The target is a spore coat protein U domain-containing protein from Candidatus Wolfebacteria, and the binder is a minibinder of 63 residues. Every structure and every outcome below is computed by a prediction model; nothing has been measured in an assay.

Target sequence: MSCSGTSSGCTLYVKDAGSGSNPGLWKSASPTYLISSTDATLSSGADGYGIQATSTAAGSGGTLSFNSKYNKTGNDIGGLTLTNTVMASSTADVSGREAVVTHKAAISETTLSGDYSDTITYECVVNL

Starting design: VSFPRSAIKELTIRLRIFPGGRLTASASADPGVTPDELRLRKRPDGSYVVRVPRLLFSLSRAR

Backbone model:
């Protein structure tokens, strides 16, 4: 007998390196300029940055349940955090289940032009 | 003449999750948004990690 169905599944976390104590996009040449990451609805003309996460029909096994903070559409985003935050989880083994993570950013008229960057880590941990 | 400020830009990362928590990853992006590299590894504690060391937005505003 295979051991399928005896596993407790997995949890997918996301975290942001940020700058100082702030999650966000930071200007590569001037690290004191940060577009903060917060829960928001993005619009052109206002600074914002965050992610959306959802599943597709891909794969088999357990169902990915998404954190409502990130299970957003359109221009609605969830803010990143500096420590692992649950993005999705399943209570049963999954095989090829897909999480589609969209990173979105907008700037205001007063935001300095240039290159803005971030370091993001996704971590999958088997549930015990 | 005014130029519009940068529109909302996005990058999508597709993560696939397999038994034991193993991950694979790929990315697609708007112009002016790029990942430097997607790095996948198994950590010593048994977890699987995808790292985006440099997710870059090249943002500009009208002169």
């Amino acid at each position: 007998m295979s051991c399928s169905g005896t596993s407790s599944g997995c949890t997918l976390y996301v975290k942001d390196a940020g700058s100082g104590s702030n999650p966000g996009l930071w200007k590569s040449a001037s690290p004191t300029y940060l577009i903060s990451s917060t829960d928001a609805t993005l619009s052109s003309g206002a600074d914002g940055y965050g992610i959306q996460a959802t599943s597709t029909a891909a794969g088999s096994g357990g169902t990915l349940s998404f954190n409502s903070k990130y299970n957003k559409t359109g221009n609605d985003i969830g803010g990143l955090t500096l420590t692992n935050t649950v993005m999705a989880s399943s209570t049963a083994d999954v095989s090829g289940r897909e999480a589609v993570v969209t990173h979105k950013a907008a700037i205001s008229e007063t935001t300095l032009s240039g290159d803005y960057s971030d370091t993001i880590t996704y971590e999958c941990v088997v549930n015990l | 003449v005014s130029f519009p400020r940068s529109a909302i830009k996005e990058l999508t990362i597709r993560l696939r999750i397999f038994p034991g928590g193993r991950l694979t990853a790929s990315a697609s992006a708007d112009p002016g948004v790029t990942p430097d590299e997607l790095r996948l590894r198994k950590r010593p504690d048994g977890s699987y990690v995808v790292r985006v060391p440099r997710l870059l937005f090249s943002l500009s505003r009208a002169r």

The starting design sits against the target mostly by strand pairing. Its first strand, from K9 to I17, runs along target residues G96 to A105, backbone to backbone. Its fifth and sixth strands pair with target residues G114 to C124. Side chains fill in around this frame. Binder L15 and L23 rest on target L12, binder I17 on target L64 and V94, and binder F57 on target L25, H103, K104 and A105. Charges matter too: binder E10 faces target K104, binder R14 faces target E98, and binder R43 faces target E123. Each mutant below changes the current lead, meaning the best design so far.

Does L59→F improve complementarity at the interface with the target?
Result: Yes, predicted binding improves, and F59 is carried forward. Residue 59 lies in the binder's last strand. Leucine there touches target I107 and Y116 and pairs through its backbone with target G114, and phenylalanine keeps all of this. The listed contacts at this position therefore don't explain the gain. A larger aromatic side chain may simply cover more of the nonpolar surface. Elsewhere, binder P4 now reaches target I107, while binder I8 lets go of target L42.

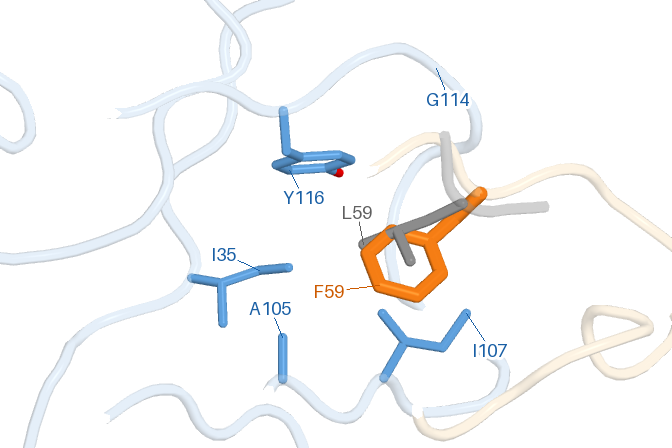
Close-up of L59→F, old side chain gray and new one orange, with target residues I35, A105, I107, G114 and Y116 in blue. Here and below, any dashes link polar atoms that lie close in one sampled model; only those that persist from model to model count as bonds in the text.

What is the expected affinity change for the A7→E + R14→Q variant?
Result: A decrease, so the current lead stays as it is. Both residues belong to the first strand. A7 rests on target S44 and pairs with the backbone of target I107; E7 pairs with target C124 instead, because the whole binder is modelled in a different pose. R14 holds a salt bridge with target E98, and Q14 has only slight contact with target Y116 and S117. Glutamine carries no charge, so it can't replace that salt bridge, which may contribute to the loss. The two edits aren't separated here.

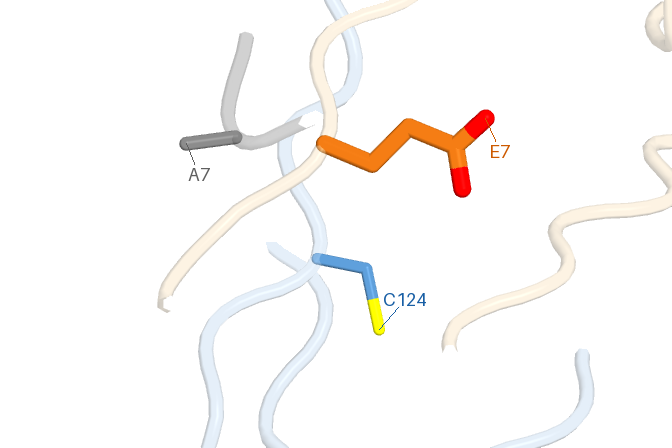
Close-up of A7→E beside target C124, with the old binder laid onto the new pose.

Will the target be bound less tightly after L11→Y + I13→V?
Result: No, more tightly, by prediction, and both edits join the current lead. Both positions are in the first strand, and both keep their backbone pairing, residue 11 with target H103 and residue 13 with target V101. Y11 adds side-chain contact with target H103, where the leucine in the lead has none listed. V13 still touches target Y122, as isoleucine does. The tyrosine ring probably suits the neighboring histidine ring, but the pair was tested together, so neither edit can claim the gain. It comes despite lost contacts from binder A7 and I8.

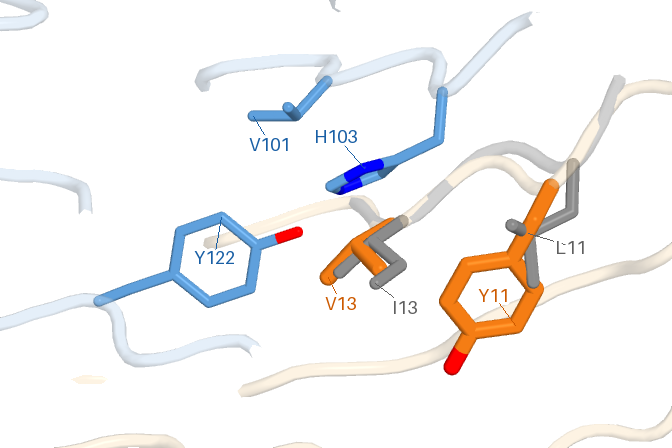
Close-up of L11→Y and I13→V, with target residues V101, H103 and Y122.

Does E10→A + S47→Q improve complementarity at the interface with the target?
Result: No, binding is predicted to worsen, and the lead is kept. E10, in the first strand, makes a salt bridge with target K104 and also touches target T102. A10 keeps only some contact with K104. S47, in the fifth strand, hydrogen-bonds to target E123 and lies against it and V125; Q47 keeps only V125. The likeliest reading is that lost polar and charged contacts cost binding, though the shares of the two edits are unknown. The unfavorable closeness of binder D45 to target E123, two like charges, disappears here, yet that doesn't rescue the mutant.

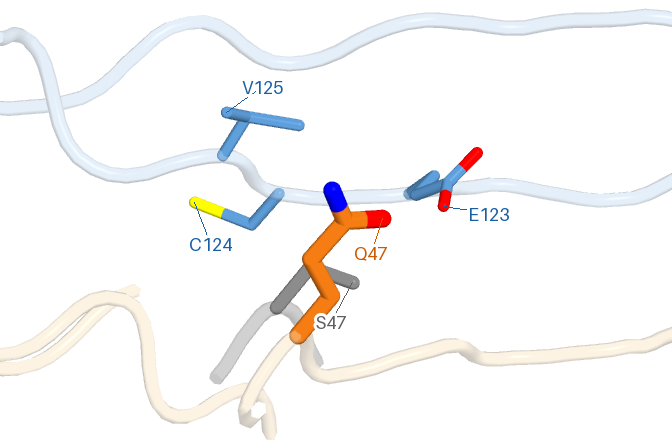
Close-up of S47→Q, with target residues E123, C124 and V125.

What is the expected affinity change for the P4→A + S6→P variant?
Result: An increase, and both edits are carried forward. They sit in the loop leading into the first strand. P4 makes only slight contact with target S44, and S6 has no lasting contact at all. In the mutant, A4 touches target I107 and S113 and pairs through its backbone with target T111, while P6 lies against target S44, S108 and E109. The binder's first residues follow: V1 meets target L112, and S2 pairs with target S113. Proline lacks the backbone N–H that alanine has, so removing it from position 4 may help this segment pair. The edits arrive together, so the credit is shared.

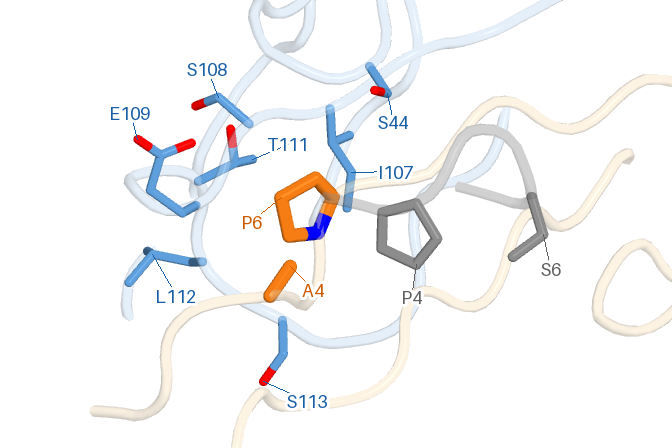
Close-up of P4→A and S6→P, with the old binder laid onto the new pose and target residues S44, I107, S108, E109, T111, L112 and S113.

Will the target be bound less tightly after I17→F + L23→A?
Result: Yes, less tightly, by prediction, and the lead is unchanged. I17, near the end of the first strand, fits against target L64 and V94. F17 keeps its backbone pairing with target G96 and R97 but turns to target M1 and L12. L23, in the second strand, covers target L12 and C124, and A23 has no lasting contact. Alanine is probably too small to fill leucine's place, while the bulkier ring at 17 gives up the old nonpolar neighbors. Which edit costs more can't be told.

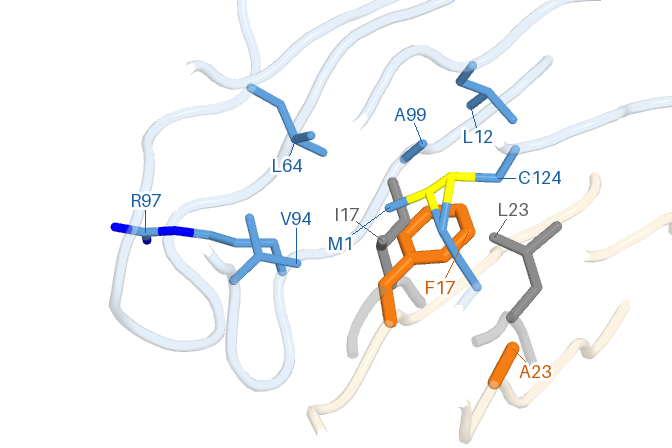
Close-up of I17→F and L23→A, with target residues M1, L12, L64, V94, R97, A99 and C124.

Does R54→L + L56→F improve complementarity at the interface with the target?
Result: No, predicted binding worsens by a large margin, and the lead stays. R54 is in the loop before the last strand, at the fringe of target S117 and D118; L54 is only near D118. L56, in the last strand, lies against target D115, while F56 has just slight contact with D115, Y116 and S117. These changes look small beside so large a drop. One possibility is that the arginine's positive charge is useful near the acidic D118, even without a listed salt bridge, but this mutant can't isolate it.

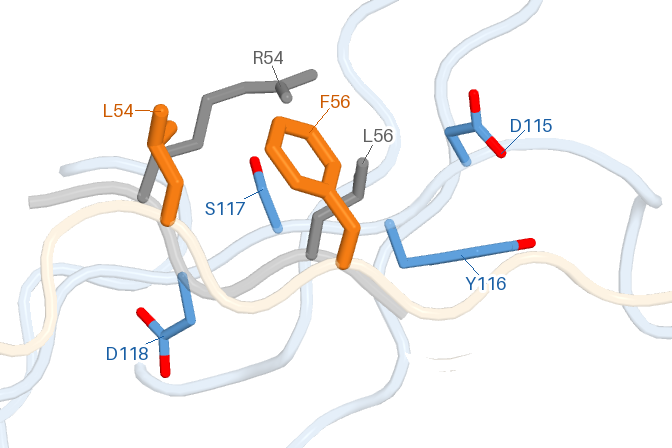
Close-up of R54→L and L56→F, with target residues D115, Y116, S117 and D118.

What is the expected affinity change for the R54→M variant?
Result: A large decrease, and the lead is kept. This time position 54 changes alone, so the drop belongs to it. M54 stays loosely near target S117, D118 and T119, much as arginine does, so direct contacts don't account for the size of the loss. Methionine is long but uncharged, which fits the idea that a positive charge is wanted near target D118. That remains an inference.

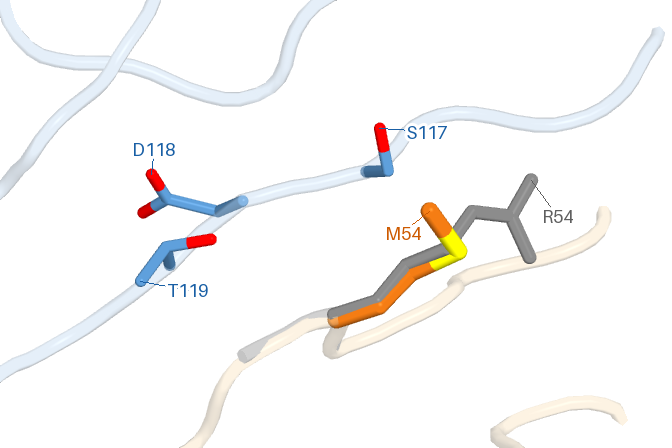
Close-up of R54→M, with target residues S117, D118 and T119.

Will the target be bound less tightly after A4→M?
Result: Yes, less tightly, by prediction, so A4 stays. M4 actually touches more of the target than alanine does, adding E109, T111 and L112 to I107 and S113. But its backbone pairing moves from target T111 to E109, and the start of the chain loses its hold: V1 leaves target L112, and S2 no longer pairs with S113. The larger side chain probably disturbs the placement of this segment, and the new contacts don't make up for it.

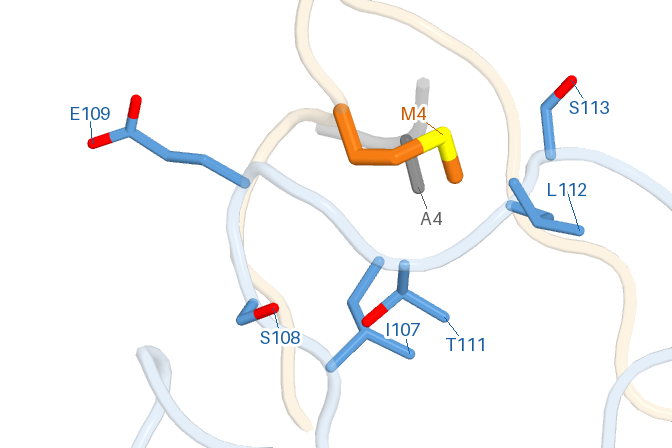
Close-up of A4→M, with target residues I107, S108, E109, T111, L112 and S113.

Does V52→I + F57→H improve complementarity at the interface with the target?
Result: No, binding is predicted to be far worse, and the lead stands. V52, in the fifth strand, pairs with target I120 and touches its side chain; I52 keeps the pairing only. F57, in the last strand, lies against target L25, H103 and A105 and pairs with Y116. H57 keeps the pairing and L25 but loses H103 and A105. Histidine is more polar than phenylalanine and probably suits this largely nonpolar spot less well, though the isoleucine may share the blame.

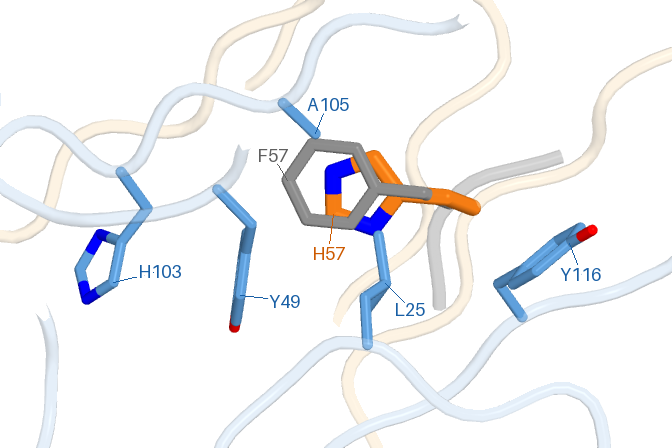
Close-up of F57→H, with target residues L25, Y49, H103, A105 and Y116.

What is the expected affinity change for the R16→K + F57→Y variant?
Result: A decrease, and neither edit is kept. R16, in the first strand, has a salt bridge with target E98 and also touches G96. K16 still lies against E98, but the salt bridge is no longer modelled. Y57 holds on to target L25 and A105, gains Y49, and its side chain hydrogen-bonds to the backbone of H103, although it no longer packs against H103. The added hydroxyl makes the ring more polar, which may not pay here. The loss can't be divided between the two positions.

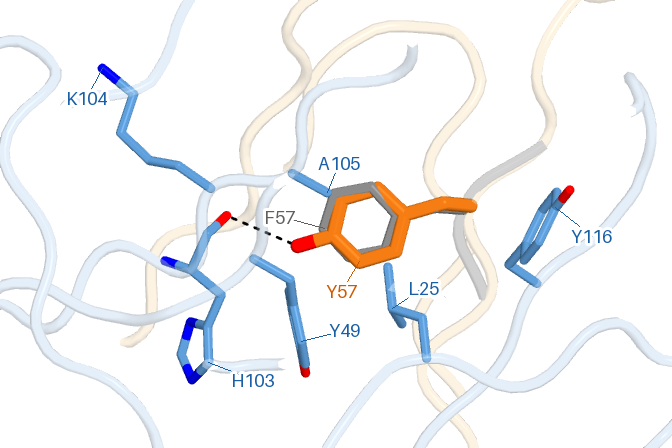
Close-up of F57→Y, with target residues L25, Y49, H103, K104, A105 and Y116.

Will the target be bound less tightly after G20→N + P53→H?
Result: No, about equally tightly, by prediction; with no gain, the lead stays. Both are loop positions. The backbone of G20 hydrogen-bonds to target D93, and that of P53 to target T119. N20 and H53 lose these bonds and stay only loosely nearby. Since the outcome hardly moves, these bonds probably add little, or something offsets their loss. Binder V13 also swaps target Y122 for H103, as it does in several of the poorer mutants, so that swap alone looks harmless.

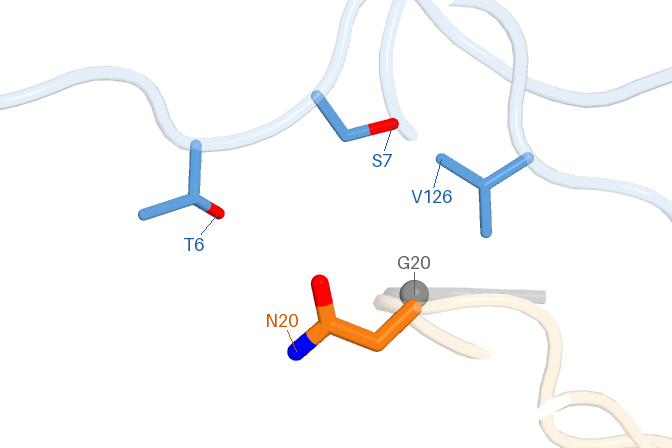
Close-up of G20→N, with target residues T6, S7 and V126.

Does Y11→E + R14→M improve complementarity at the interface with the target?
Result: No, predicted binding worsens, and the lead is unchanged. E11 keeps the backbone pairing with target H103 but loses the side-chain contact that tyrosine makes there. M14 still lies against target E98 and V100, yet it has no charge to form arginine's salt bridge with E98. Losing an aromatic contact and a charge pair together plausibly explains the drop, and new contacts from binder L15, I17 and L23 don't offset it.

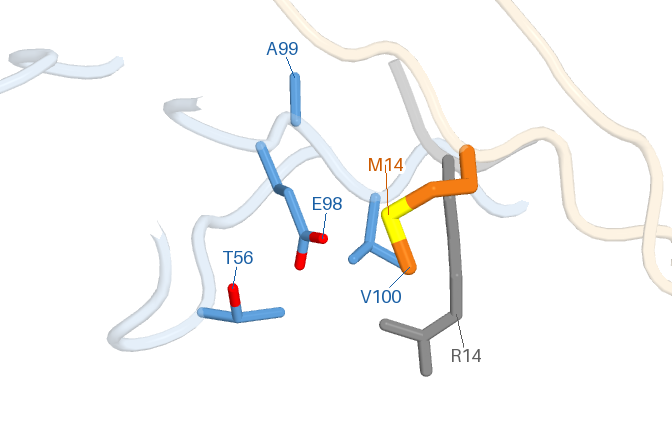
Close-up of R14→M, with target residues T56, E98, A99 and V100.

What is the expected affinity change for the G21→L + S60→T variant?
Result: A decrease, so both original residues stay. G21 opens the second strand with slight contact to target C124 and V126; L21 settles against V126. T60, in the loop after the last strand, remains close to target S113 just as serine does. The gained nonpolar contact comes with a loss next door, where binder L23 leaves target L12. Perhaps the bulk of leucine disturbs its neighbors, but the contacts don't settle the matter.

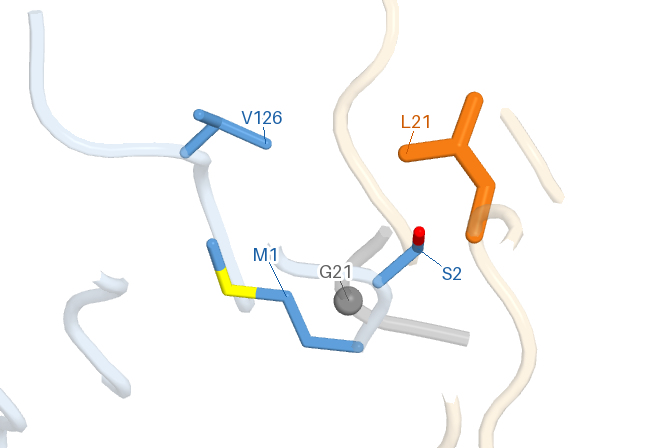
Close-up of G21→L, with the old binder laid onto the new pose and target residues M1, S2 and V126.

Will the target be bound less tightly after V50→F + P53→L?
Result: Yes, less tightly, by prediction, and the lead is kept. V50, in the fifth strand, pairs with target Y122 and touches its side chain. F50 loses that pairing and keeps only slight contact with T121 and Y122. L53, like H53 earlier, loses the backbone hydrogen bond to target T119. That loss was tolerated in the earlier mutant, so suspicion falls more on the bulky ring at 50, though no mutant tests it alone.

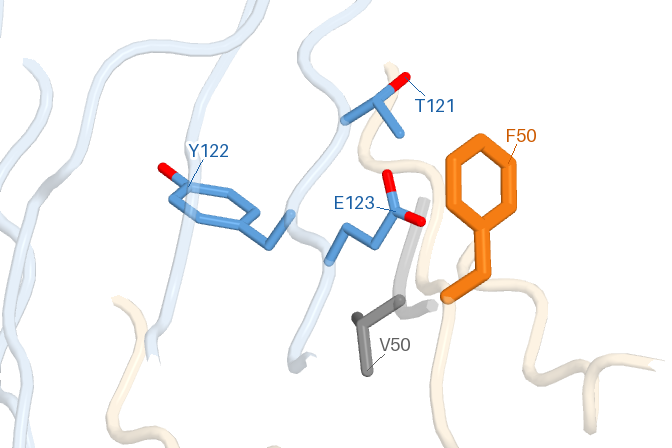
Close-up of V50→F, with the old binder laid onto the new pose and target residues T121, Y122 and E123.

Does F57→H improve complementarity at the interface with the target?
Result: No, binding is predicted to be far worse, and F57 stays. With no partner edit, the large loss belongs to this position. H57 again keeps its backbone pairing with target Y116 and its contact with L25, and again gives up H103 and A105. The smaller, more polar ring probably covers this nonpolar patch less well. Contacts from binder V1 and A4 to the target also fall away.

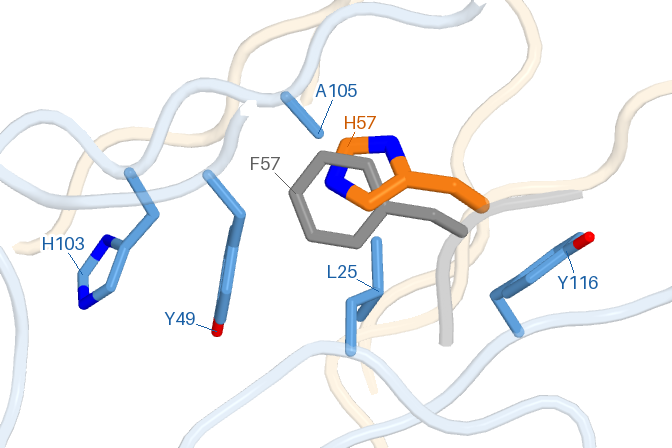
Close-up of F57→H as a single edit, with target residues L25, Y49, H103, A105 and Y116.

What is the expected affinity change for the P6→L + F57→W variant?
Result: A large decrease, and the lead is kept. In the lead, P6 lies against target S44, S108 and E109, and F57 against L25, H103 and A105. For this mutant the model can't place the binder with any certainty, so there are no new contacts worth reading and no firm explanation. Tryptophan is larger than phenylalanine and may not fit, but the leucine at 6 could matter as well.

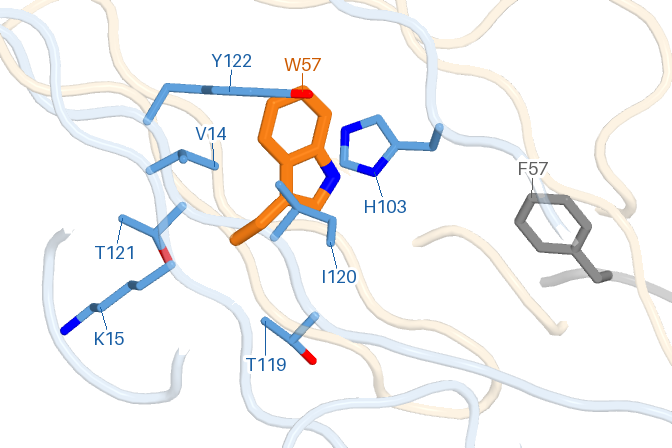
Close-up of F57→W, with the variant laid onto the earlier design's pose and target residues V14, K15, H103, T119, I120, T121 and Y122.

Will the target be bound less tightly after A4→P + Y48→H?
Result: Yes, less tightly, by prediction, and the lead stays. P4 has no lasting contact with the target, and the neighboring segment goes with it: V1 leaves target L112, and S2 no longer pairs with S113. H48, in the fifth strand, keeps the backbone pairing with target C124 that tyrosine makes. The visible damage is therefore around position 4, where proline again lacks the N–H that alanine offers, though a cost from H48 can't be excluded.

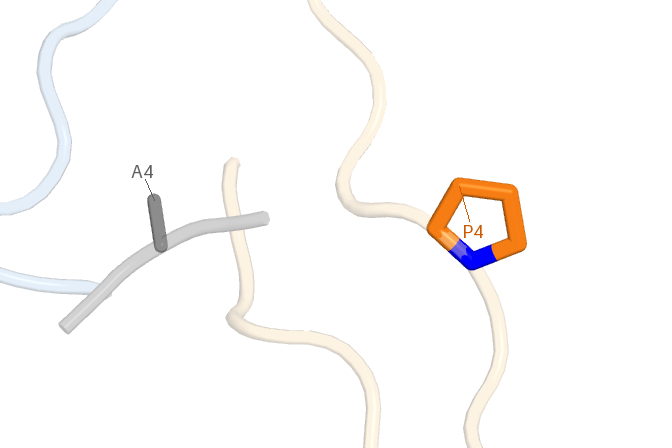
Close-up of A4→P, with the old binder laid onto the new pose and no target residue close enough to be drawn.

The overall best is the lead that carries L59→F, L11→Y, I13→V, P4→A and S6→P. It is predicted to bind far better than the starting design, and its interface is modelled with confidence.

Final design: VSFARPAIKEYTVRLRIFPGGRLTASASADPGVTPDELRLRKRPDGSYVVRVPRLLFSFSRAR

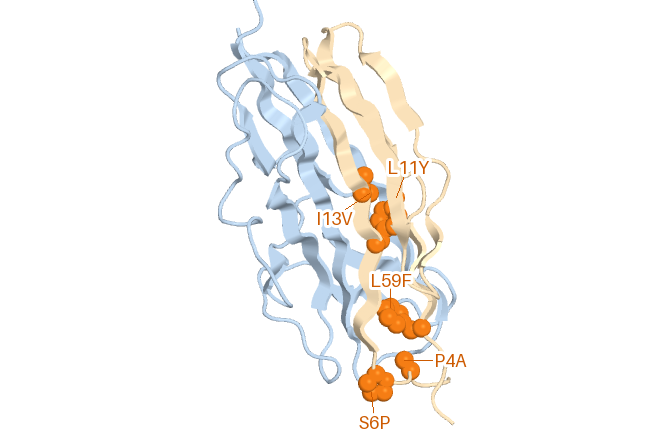
The whole final complex, target pale blue and binder pale orange, with the side chains that differ from the start shown as orange spheres.

What does this target want from a binder? The predictions favor strand pairing along both target stretches, G96 to A105 and G114 to C124, with side chains matched to what lies beside them.

Position 57 is the clearest case. It wants phenylalanine against target L25, H103 and A105. Histidine alone is predicted to cost a great deal, and tyrosine and tryptophan also do poorly, though each of those came with another edit. At position 59 the larger phenylalanine is preferred to leucine.

Position 54 wants its arginine. Leucine and methionine both come with large predicted losses, and methionine was tested alone. A positive charge near target D118 is the likely reason, not a proven one.

Along the first strand, the favored pattern is charge matched to charge: E10 for target K104, and R14 and R16 for target E98. Every replacement tried at these positions went with a worse result, always alongside another edit. Tyrosine at 11, beside target H103, looks better than leucine or glutamate, with the same caution.

The start of the chain wants a small residue at position 4 that can pair with the target's backbone. Alanine serves; methionine, tested alone, does not, and proline looks poor. Proline at 6 belongs to the best design, but its own share is unknown.

I17, L23 and V50 are best left as they are on present evidence, since larger or smaller replacements came with losses. Loop positions 20 and 53 seem more forgiving.

Above all, avoid removing a charge that faces an opposite one, putting polar groups into the patch around 57, and adding bulk merely to gain contacts. M4 and L21 both touch more of the target at their own positions, and both mutants are predicted to bind less well.